# Side-chain replacements in a minibinder against a thioredoxin-like protein

The target was a thioredoxin-like fold domain-containing protein from a Chloroflexota bacterium.

Target sequence: MIQIKILSYKSPQRYAVRRTLTAAQNELQKTCPAMAVEVSEVKQLSEMLTYTPVVILPSLVINEKLVCIGRFPRKDEVITWLQEAMTRQD

Starting minibinder sequence: GKIAFEEMIEDFALQAKEYLKKNRGNEDLSAEKLAQYFKRLIRGFNKIMKKQYSEKARKRFKRIVLKEFLKLVKEIVPGIDVEELEKEINQ

Predicted complex (target, then binder):
């Protein structure tokens, strides 16, 4: 199970990131049907600070690794990160 | 997607405010420690902003968030000498 956490207290940022994550998952599901992903949102600044000492939003955490800081991820980046995460679980 | 300049100001200010509220009862809090904290935040933001914003814009960002930080310190931690703090930050 790949754990994805979206760090932002701003609803528009979370929706935009989630749309990109969904698009990447849908594309990868075609070739990796066994891929399992859980997406959650971190909305509290105090909890965000457990992942990074300087919070710049939006940010993205995949399997406890901060992969994207202070910007919106691209679909191609998410695909790469998910593929890497699947390789490490094997 | 580019994060708006104003949103970065808000993000800086909010986490600075959280830090001040959490630490305002700490007897060891000082102008020097607050200056170190501010410098850590500005280094982090500058690192991200260098990718999207000119040096002129980043200098303007620092001026704005410094003014806001000093205001927050005066409001939340009134025992701190804000003039000393500003001098420590500008060293």
């Amino acid at each position: 199970m790949i754990q994805i956490k979206i760090l932002s207290y701003k609803s528009p940022q979370r929706y935009a990131v989630r749309r990109t994550l969904t698009a990447a998952q849908n594309e990868l599901q075609k070739t990796c049907p066994a891929m399992a992903v859980e997406v959650s949102e971190v909305k509290q600044l105090s909890e965000m600070l457990t992942y990074t000492p300087v919070v710049i939003l939006p940010s993205l955490v995949i399997n406890e690794k901060l992969v994207c800081i202070g910007r919106f991820p691209r679909k191609d980046e998410v695909i790469t990160w998910l593929q890497e995460a699947m390789t490490r679980q094997d | 997607g580019k994060i708006a300049f104003e949103e970065m100001i808000e993000d800086f200010a909010l986490q600075a405010k959280e830090y001040l509220k959490k630490n305002r009862g700490n007897e060891d809090l000082s102008a020097e420690k607050l200056a170190q904290y501010f410098k850590r935040l500005i280094r982090g933001f500058n690192k991200i902003m260098k990718k999207q914003y000119s040096e002129k814009a980043r200098k303007r960002f620092k001026r704005i968030v410094l003014k806001e930080f000093l205001k927050l310190v005066k409001e939340i931690v009134p025992g701190i000498d804000v003039e000393e703090l500003e001098k420590e930050i500008n060293q």

All structures and binding outcomes described here came from computation, and none was measured in an experiment.

1. Glu7→Asp, in the binder's first helix, came out ahead of the starting design in the prediction and became the incumbent, the design on which further mutants were built. Glu7 had only grazed target Lys10 and Gln13, whereas the shorter aspartate lay against Lys10 and formed a salt bridge with it. Binder Glu10 also gained a salt bridge to that lysine, and binder Asp11 a hydrogen bond to the backbone of target Leu57. The benefit could therefore have been direct or have come through neighbouring residues.

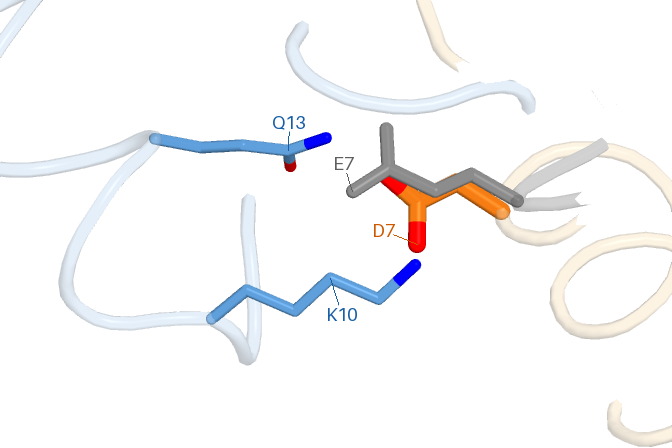
Glu7→Asp is shown with the old side chain in gray, the new one in orange, and target Lys10 and Gln13 in blue. Here and below, any dashes link polar atoms that lie close in one sampled model; the discussion ignores those that don't recur across predictions.

2. Asp7→Asn finished level with the incumbent in the prediction, and Asp7 was kept. The neutral amide gave up the salt bridge and only brushed target Lys10 and Gln13, while binder Ile3 and Ile48 lost contact with target Gly70. A negative charge at position 7 thus appeared dispensable.

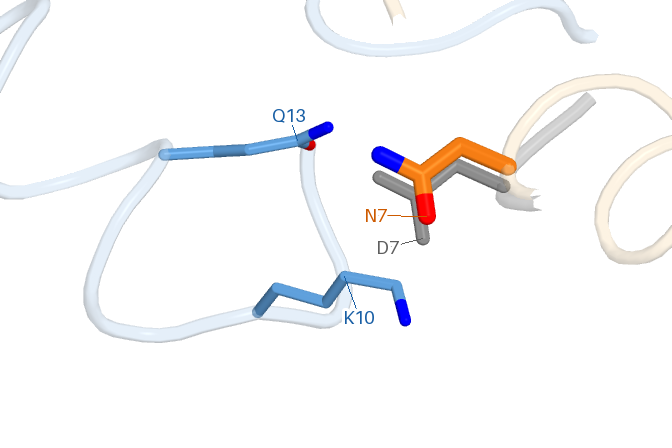
Asp7→Asn is shown beside target Lys10 and Gln13.

3. Ile3→Trp + Phe45→Leu came out far behind in the prediction and was dropped. In the incumbent, the binder's loop residue Ile3 rested on target Pro58, Gly70, Arg71 and Phe72, and Phe45, in its second helix, covered target Val54 and Ile56. The mutant could not be placed reliably on the target. The bulky indole may have crowded its site, or leucine may have covered too little surface, but the two effects could not be separated.

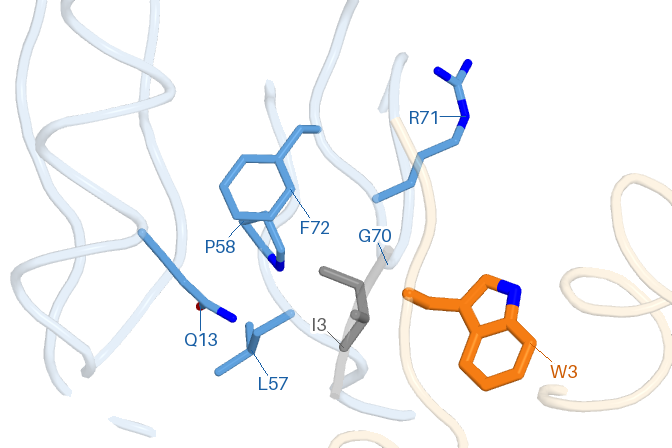
Ile3→Trp is shown among target Pro58, Gly70, Arg71 and Phe72.

4. Gln15→Met, in the first helix, fell far behind the incumbent in the prediction. Glutamine had packed against target Leu45 and Val55 and hydrogen-bonded to the Val55 backbone. Methionine, whose side chain cannot donate a hydrogen bond, touched target Val54 and Val55 but lost both that bond and Leu45. Binder Asp7 also stopped packing against target Lys10. Nonpolar contact alone seemed a poor substitute, and Gln15 stayed.

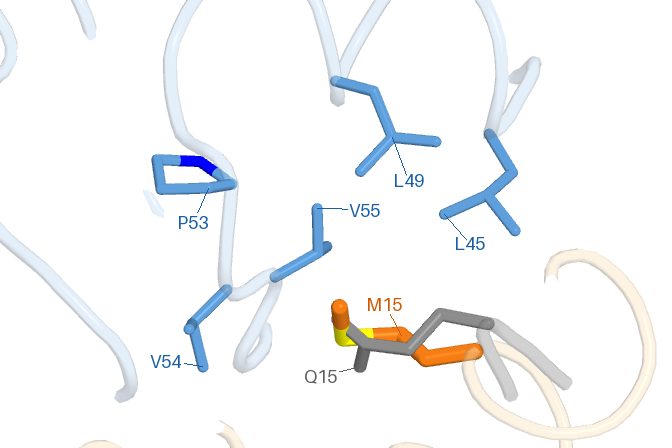
Gln15→Met is shown with target Leu45, Val54 and Val55.

5. Arg40→Tyr + Ile48→Val, both in the second helix, came out ahead in the prediction, and the pair was carried forward. Arg40 had scarcely reached target Val54, whereas tyrosine lay against both Pro53 and Val54, a nonpolar stretch of loop suited to an aromatic ring. The smaller Val48 kept the contacts with target Ile56 and Gly70 but not the one with Ile69. The added ring packing was a plausible source of the gain, although neither replacement was tested alone.

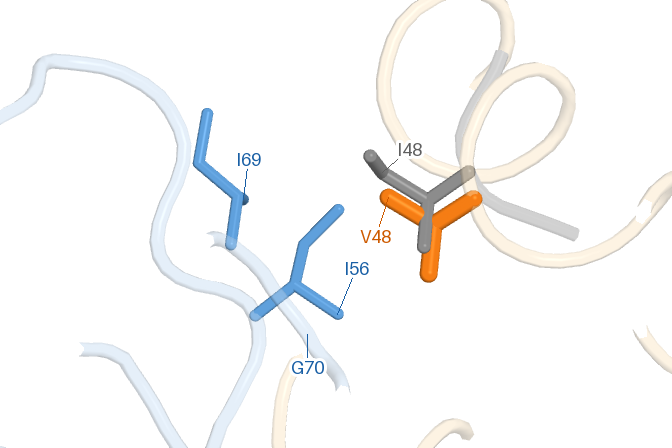
Ile48→Val is shown against target Ile56, Ile69 and Gly70.

6. Leu41→Tyr, in the second helix, left the mutant far behind the new incumbent in the prediction. Tyrosine still met target Val54 and added a hydrogen bond to the Val55 backbone. However, binder Phe45 lost target Val54, and binder Asp11 left target Leu57 for Tyr9 and Lys10, while binder Val48 picked up target Ile69. The larger side chain probably disturbed the surrounding fit by more than a new hydrogen bond could repay.

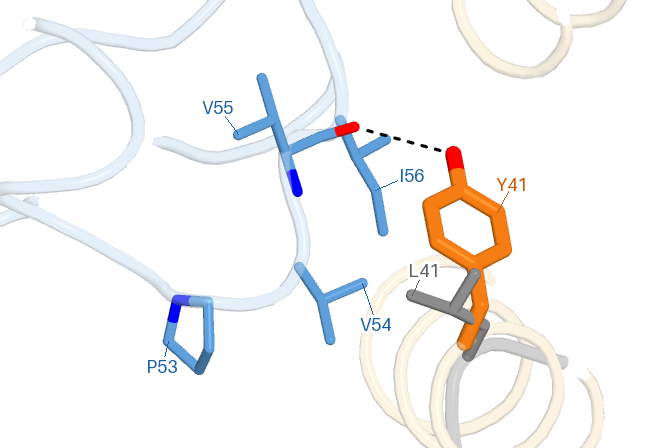
Leu41→Tyr is shown with target Pro53, Val54, Val55 and Ile56.

7. Glu10→Leu, in the binder's first helix, tied with the incumbent in the prediction and was not adopted. The salt bridge to target Lys10 gave way to a glancing contact. That charge pair apparently contributed little, perhaps because binder Asp7 still engaged the same lysine.

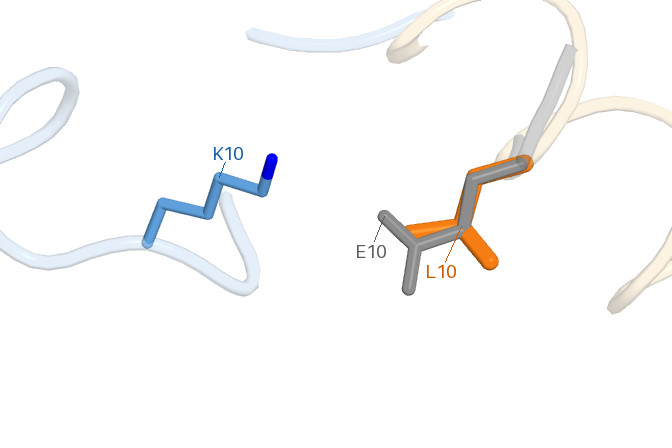
The binder's Glu10→Leu replacement is shown next to target Lys10.

8. With Asp7→Ile, the prediction was again essentially unchanged, so the incumbent stood. Isoleucine packed against target Lys10 but could not form the salt bridge. Lysine has a long hydrocarbon stem beneath its charge, which may explain why it tolerated a nonpolar neighbour.

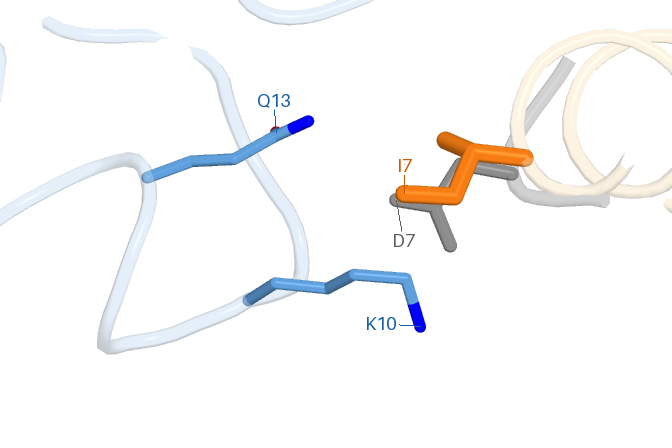
Asp7→Ile is shown near target Lys10 and Gln13.

9. Asp7→Asn + Leu41→Phe came out far behind in the prediction. Asn7 lost the salt bridge and only skimmed target Lys10 and Gln13. Phe41 kept leucine's contact with target Val54, while binder Val48 shifted from target Gly70 to Ile69. Because Asp7→Asn alone had been neutral on an earlier incumbent, the ring at position 41 was the likelier cause, in keeping with the tyrosine result there.

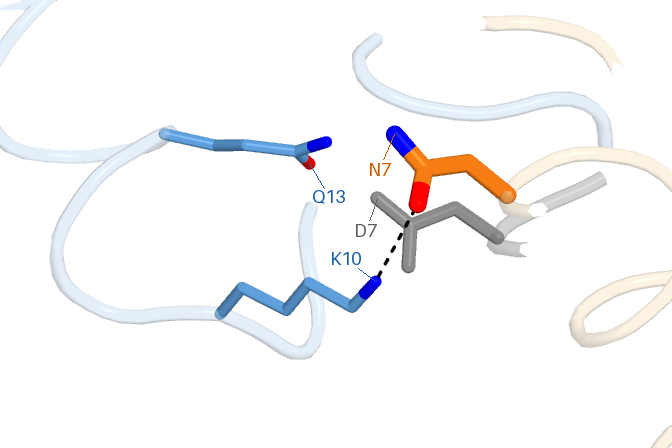
The Asp7→Asn replacement is shown with target Lys10 and Gln13.

10. Gln15→Glu trailed the incumbent by a wide margin in the prediction. No dependable bound arrangement emerged, so new contacts could not be assigned. Glutamate has nearly the shape of glutamine but carries a negative charge and lacks the amide hydrogen-bond donor. It was probably ill suited both to the backbone of target Val55 and to the nonpolar side chain of target Leu45.

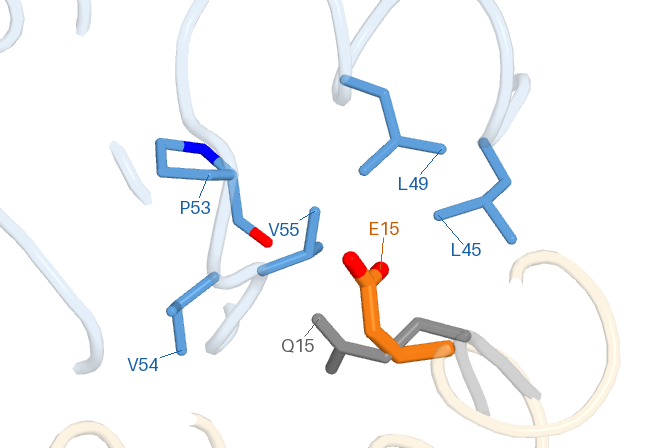
Gln15→Glu is laid onto the earlier design's pose, near target Leu45, Val54 and Val55.

11. Asp7→Thr came out level in the prediction and was not retained. Threonine made only marginal contact with target Lys10 and Gln13, and binder Val48 gained target Ile69. Asparagine, isoleucine and threonine had now all matched aspartate without its salt bridge, suggesting that the first mutant's gain owed more to removing glutamate than to creating that charge pair.

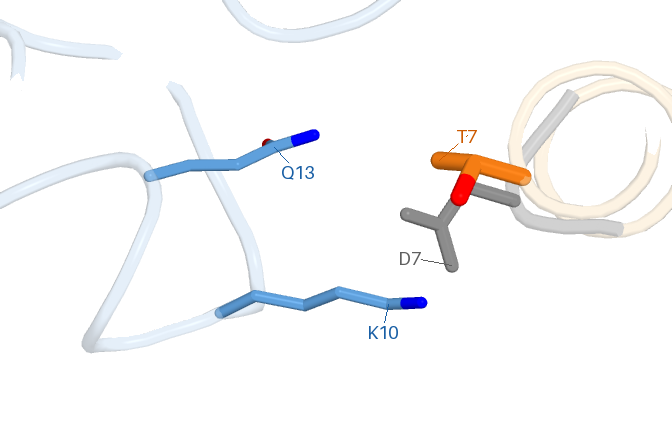
Asp7→Thr is shown alongside target Lys10 and Gln13.

12. Val48→Met put the design far behind the incumbent in the prediction. Methionine kept target Ile56 and exchanged Gly70 for the strand residue Ile69, while binder Asp11 gained a hydrogen bond to target Tyr9. These modest changes did not explain so large a loss. One possibility was that a long, flexible side chain fitted this site less well than the compact, branched valine or isoleucine.

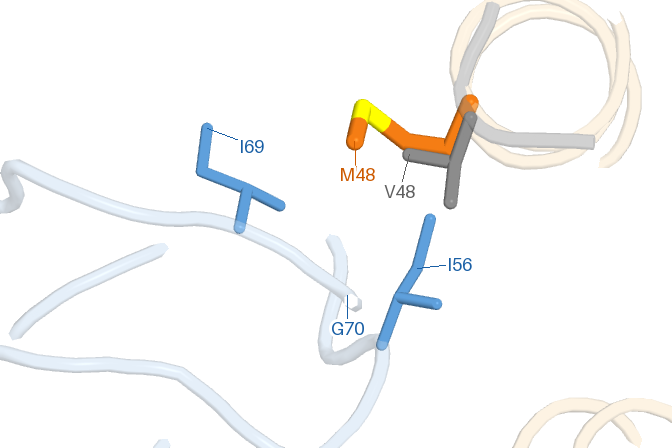
Val48→Met is shown facing target Ile56, Ile69 and Gly70.

13. Phe45→Asn came out behind in the prediction. The small polar side chain still reached target Ile56 but no longer Val54. Binder Asp11 lost its hydrogen bond and packing with target Leu57 and settled against Tyr9, and binder Gln15 lost target Leu45, although binder Val48 gained target Ile69. The spread of these changes suggested that the phenyl ring helped to seat both binder helices.

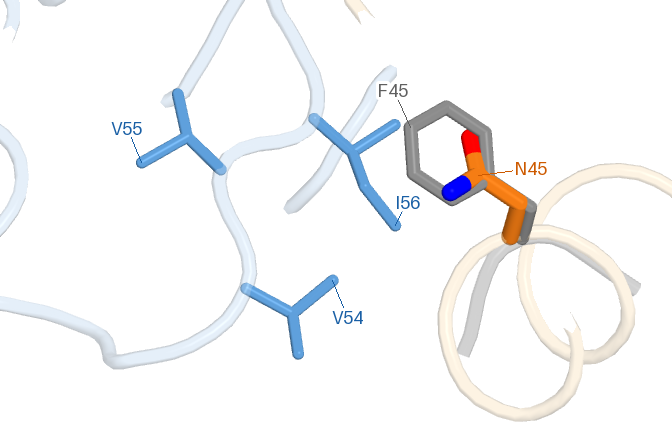
Phe45→Asn is shown with target Val54, Val55 and Ile56.

14. Gln15→Met, repeated on the incumbent carrying Tyr40 and Val48, again finished far behind in the prediction. As before, methionine touched target Val54 and Val55 while giving up Leu45 and the hydrogen bond to the Val55 backbone. Neither the altered second helix nor a new hydrogen bond from binder Asp11 to target Tyr9 made up for the replacement.

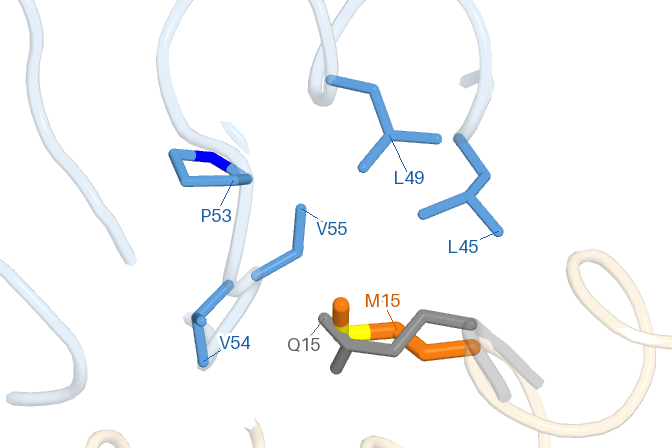
Gln15→Met is shown amid target Leu45, Leu49, Pro53, Val54 and Val55.

15. The prediction placed Phe45→Ile far behind the incumbent. Isoleucine retained target Ile56 but lost Val54, and the hydrogen bond from binder Asp11 to the backbone of target Leu57 disappeared. Nonpolar character alone seemed insufficient without the reach of the phenyl ring. The contacts did not reveal why isoleucine fared worse than asparagine.

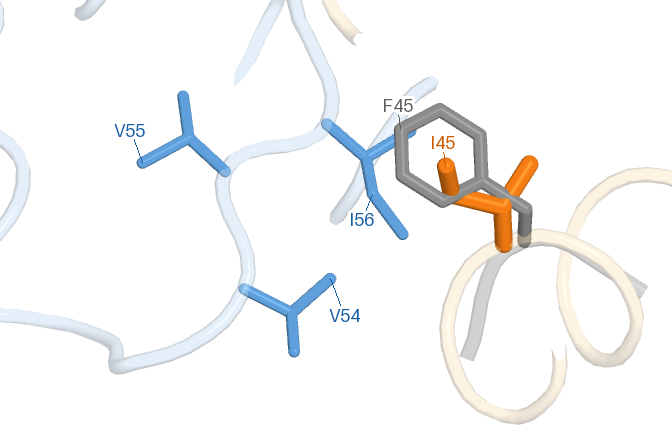
Phe45→Ile is shown beside target Val54, Val55 and Ile56.

16. Ile3→Val, in the loop near the binder's amino terminus, came out ahead in the prediction and became the incumbent. Valine, smaller by one carbon, stayed against target Arg71 and Phe72 but released Pro58 and Gly70, and binder Val48 gained target Ile69. Trimming the side chain may have let the binder settle more comfortably. The Ile69 contact was unlikely to be the whole explanation, since it had also appeared in mutants that did not advance.

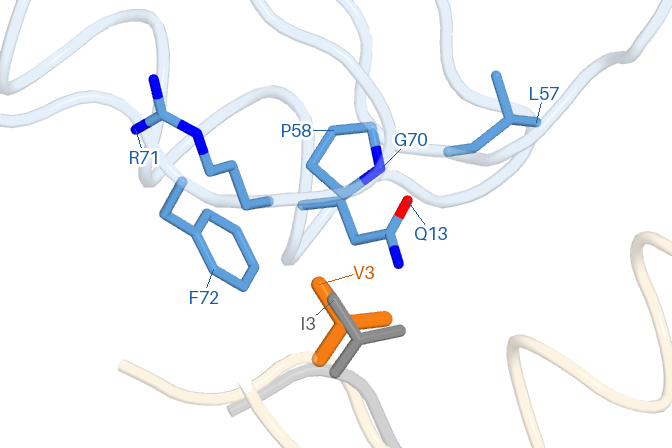
Ile3→Val is shown with target Pro58, Gly70, Arg71 and Phe72.

17. Phe45→His fell behind the new incumbent in the prediction. The smaller, more polar ring held target Ile56 but not Val54. Binder Asp11 left target Leu57 to pack against Tyr9 and pair with Lys10, while binder Asp7 lost its own salt bridge to that lysine. An aromatic ring as such was apparently not enough to reproduce the fit of phenylalanine.

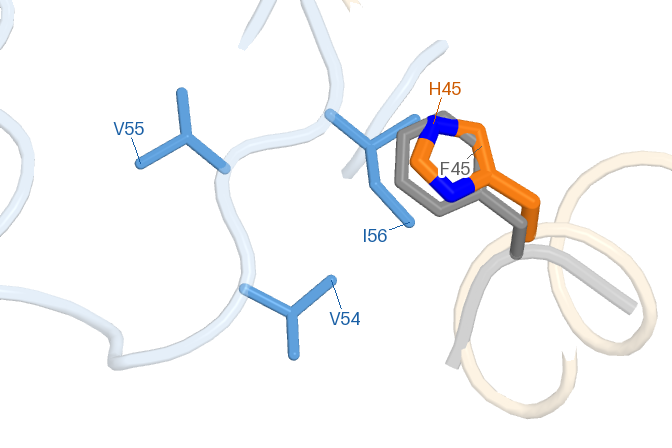
Phe45→His is shown near target Val54, Val55 and Ile56.

18. Gln15→His came out far behind in the prediction. Histidine preserved a hydrogen bond to the backbone of target Val55 and packed against Val54 and Val55, but lost Leu45. Binder Tyr40 also came away from target Pro53, and new polar contacts from binder Asp7 to target Lys10, and from binder Asp11 to target Tyr9 and Lys10, did not compensate. The backbone bond thus seemed insufficient without glutamine's shape and its reach to target Leu45.

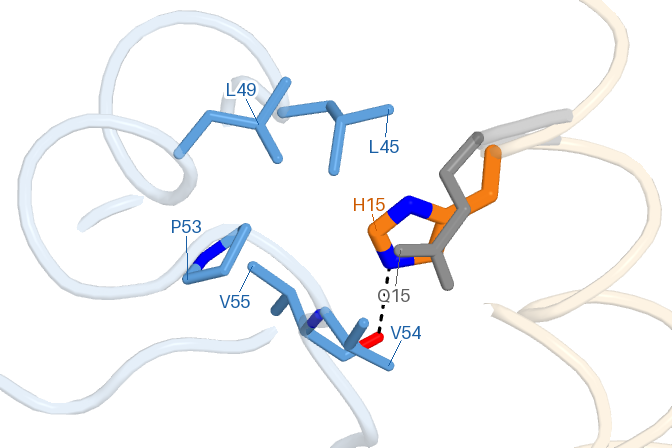
Gln15→His is shown with target Leu45, Pro53, Val54 and Val55.

19. Gln15→Ala ended far behind the incumbent in the prediction and was discarded. The methyl side chain made no lasting contact with the target, forfeiting the packing on target Leu45 and Val55 along with the backbone hydrogen bond. Binder Asp11 gained a hydrogen bond to target Tyr9. Since alanine was unlikely to crowd the site, the loss pointed to a direct contribution from glutamine.

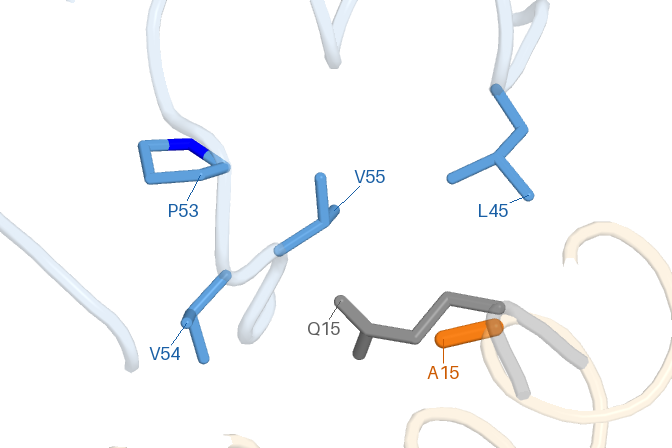
Gln15→Ala is shown opposite target Leu45, Pro53, Val54 and Val55.

The best design overall was mutant 16, which carried Ile3→Val + Glu7→Asp + Arg40→Tyr + Ile48→Val. It came out far ahead of the starting design in the prediction, and its interface was modelled with confidence.

Final minibinder sequence: GKVAFEDMIEDFALQAKEYLKKNRGNEDLSAEKLAQYFKYLIRGFNKVMKKQYSEKARKRFKRIVLKEFLKLVKEIVPGIDVEELEKEINQ

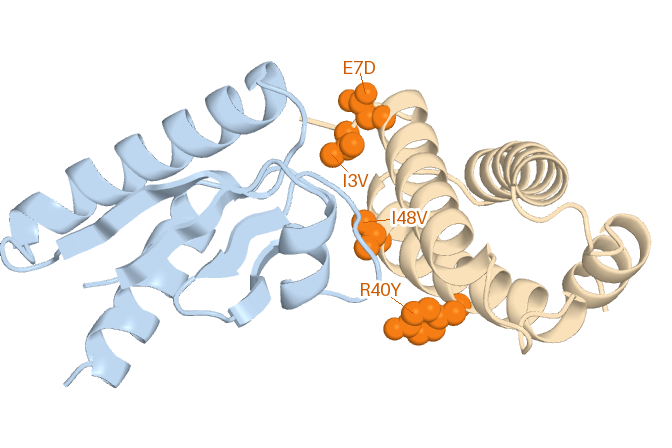
The final complex is shown with the target in pale blue, the binder in pale orange and the side chains that differ from the start as orange spheres.

Taken together, the predictions favored a binder that covered the target's nonpolar loop from Pro53 to Leu57 while hydrogen-bonding to its backbone. Binder position 15 called for glutamine, which combined a bond to target Val55 with packing on target Leu45; methionine, glutamate, histidine and alanine all fell far behind. Binder position 45 was best served by phenylalanine spanning target Val54 and Ile56. Each single replacement there lost Val54, as well as the bond from binder Asp11 to target Leu57.

Around this core, the predictions favored compact aliphatic side chains on the binder: leucine at 41, valine at 3, and valine at 48, the last adopted together with a tyrosine at 40 that covered target Pro53 and Val54. Binder positions 7 and 10, facing target Lys10, were tolerant, and either could lose its charge without predicted cost. The final model also placed binder Leu14 on target Tyr9, binder Glu18 on target Leu45, and binder Gln52 in a hydrogen bond with the backbone of target Gly70, but these residues, like Asp11, were never varied.

The changes disfavored in the predictions were every tested replacement of Gln15, aromatic rings at 41, smaller or more polar residues at 45, and methionine at 48. Additional polar contacts around target Tyr9 and Lys10 did not rescue the predicted binding of mutants that had lost packing at the core.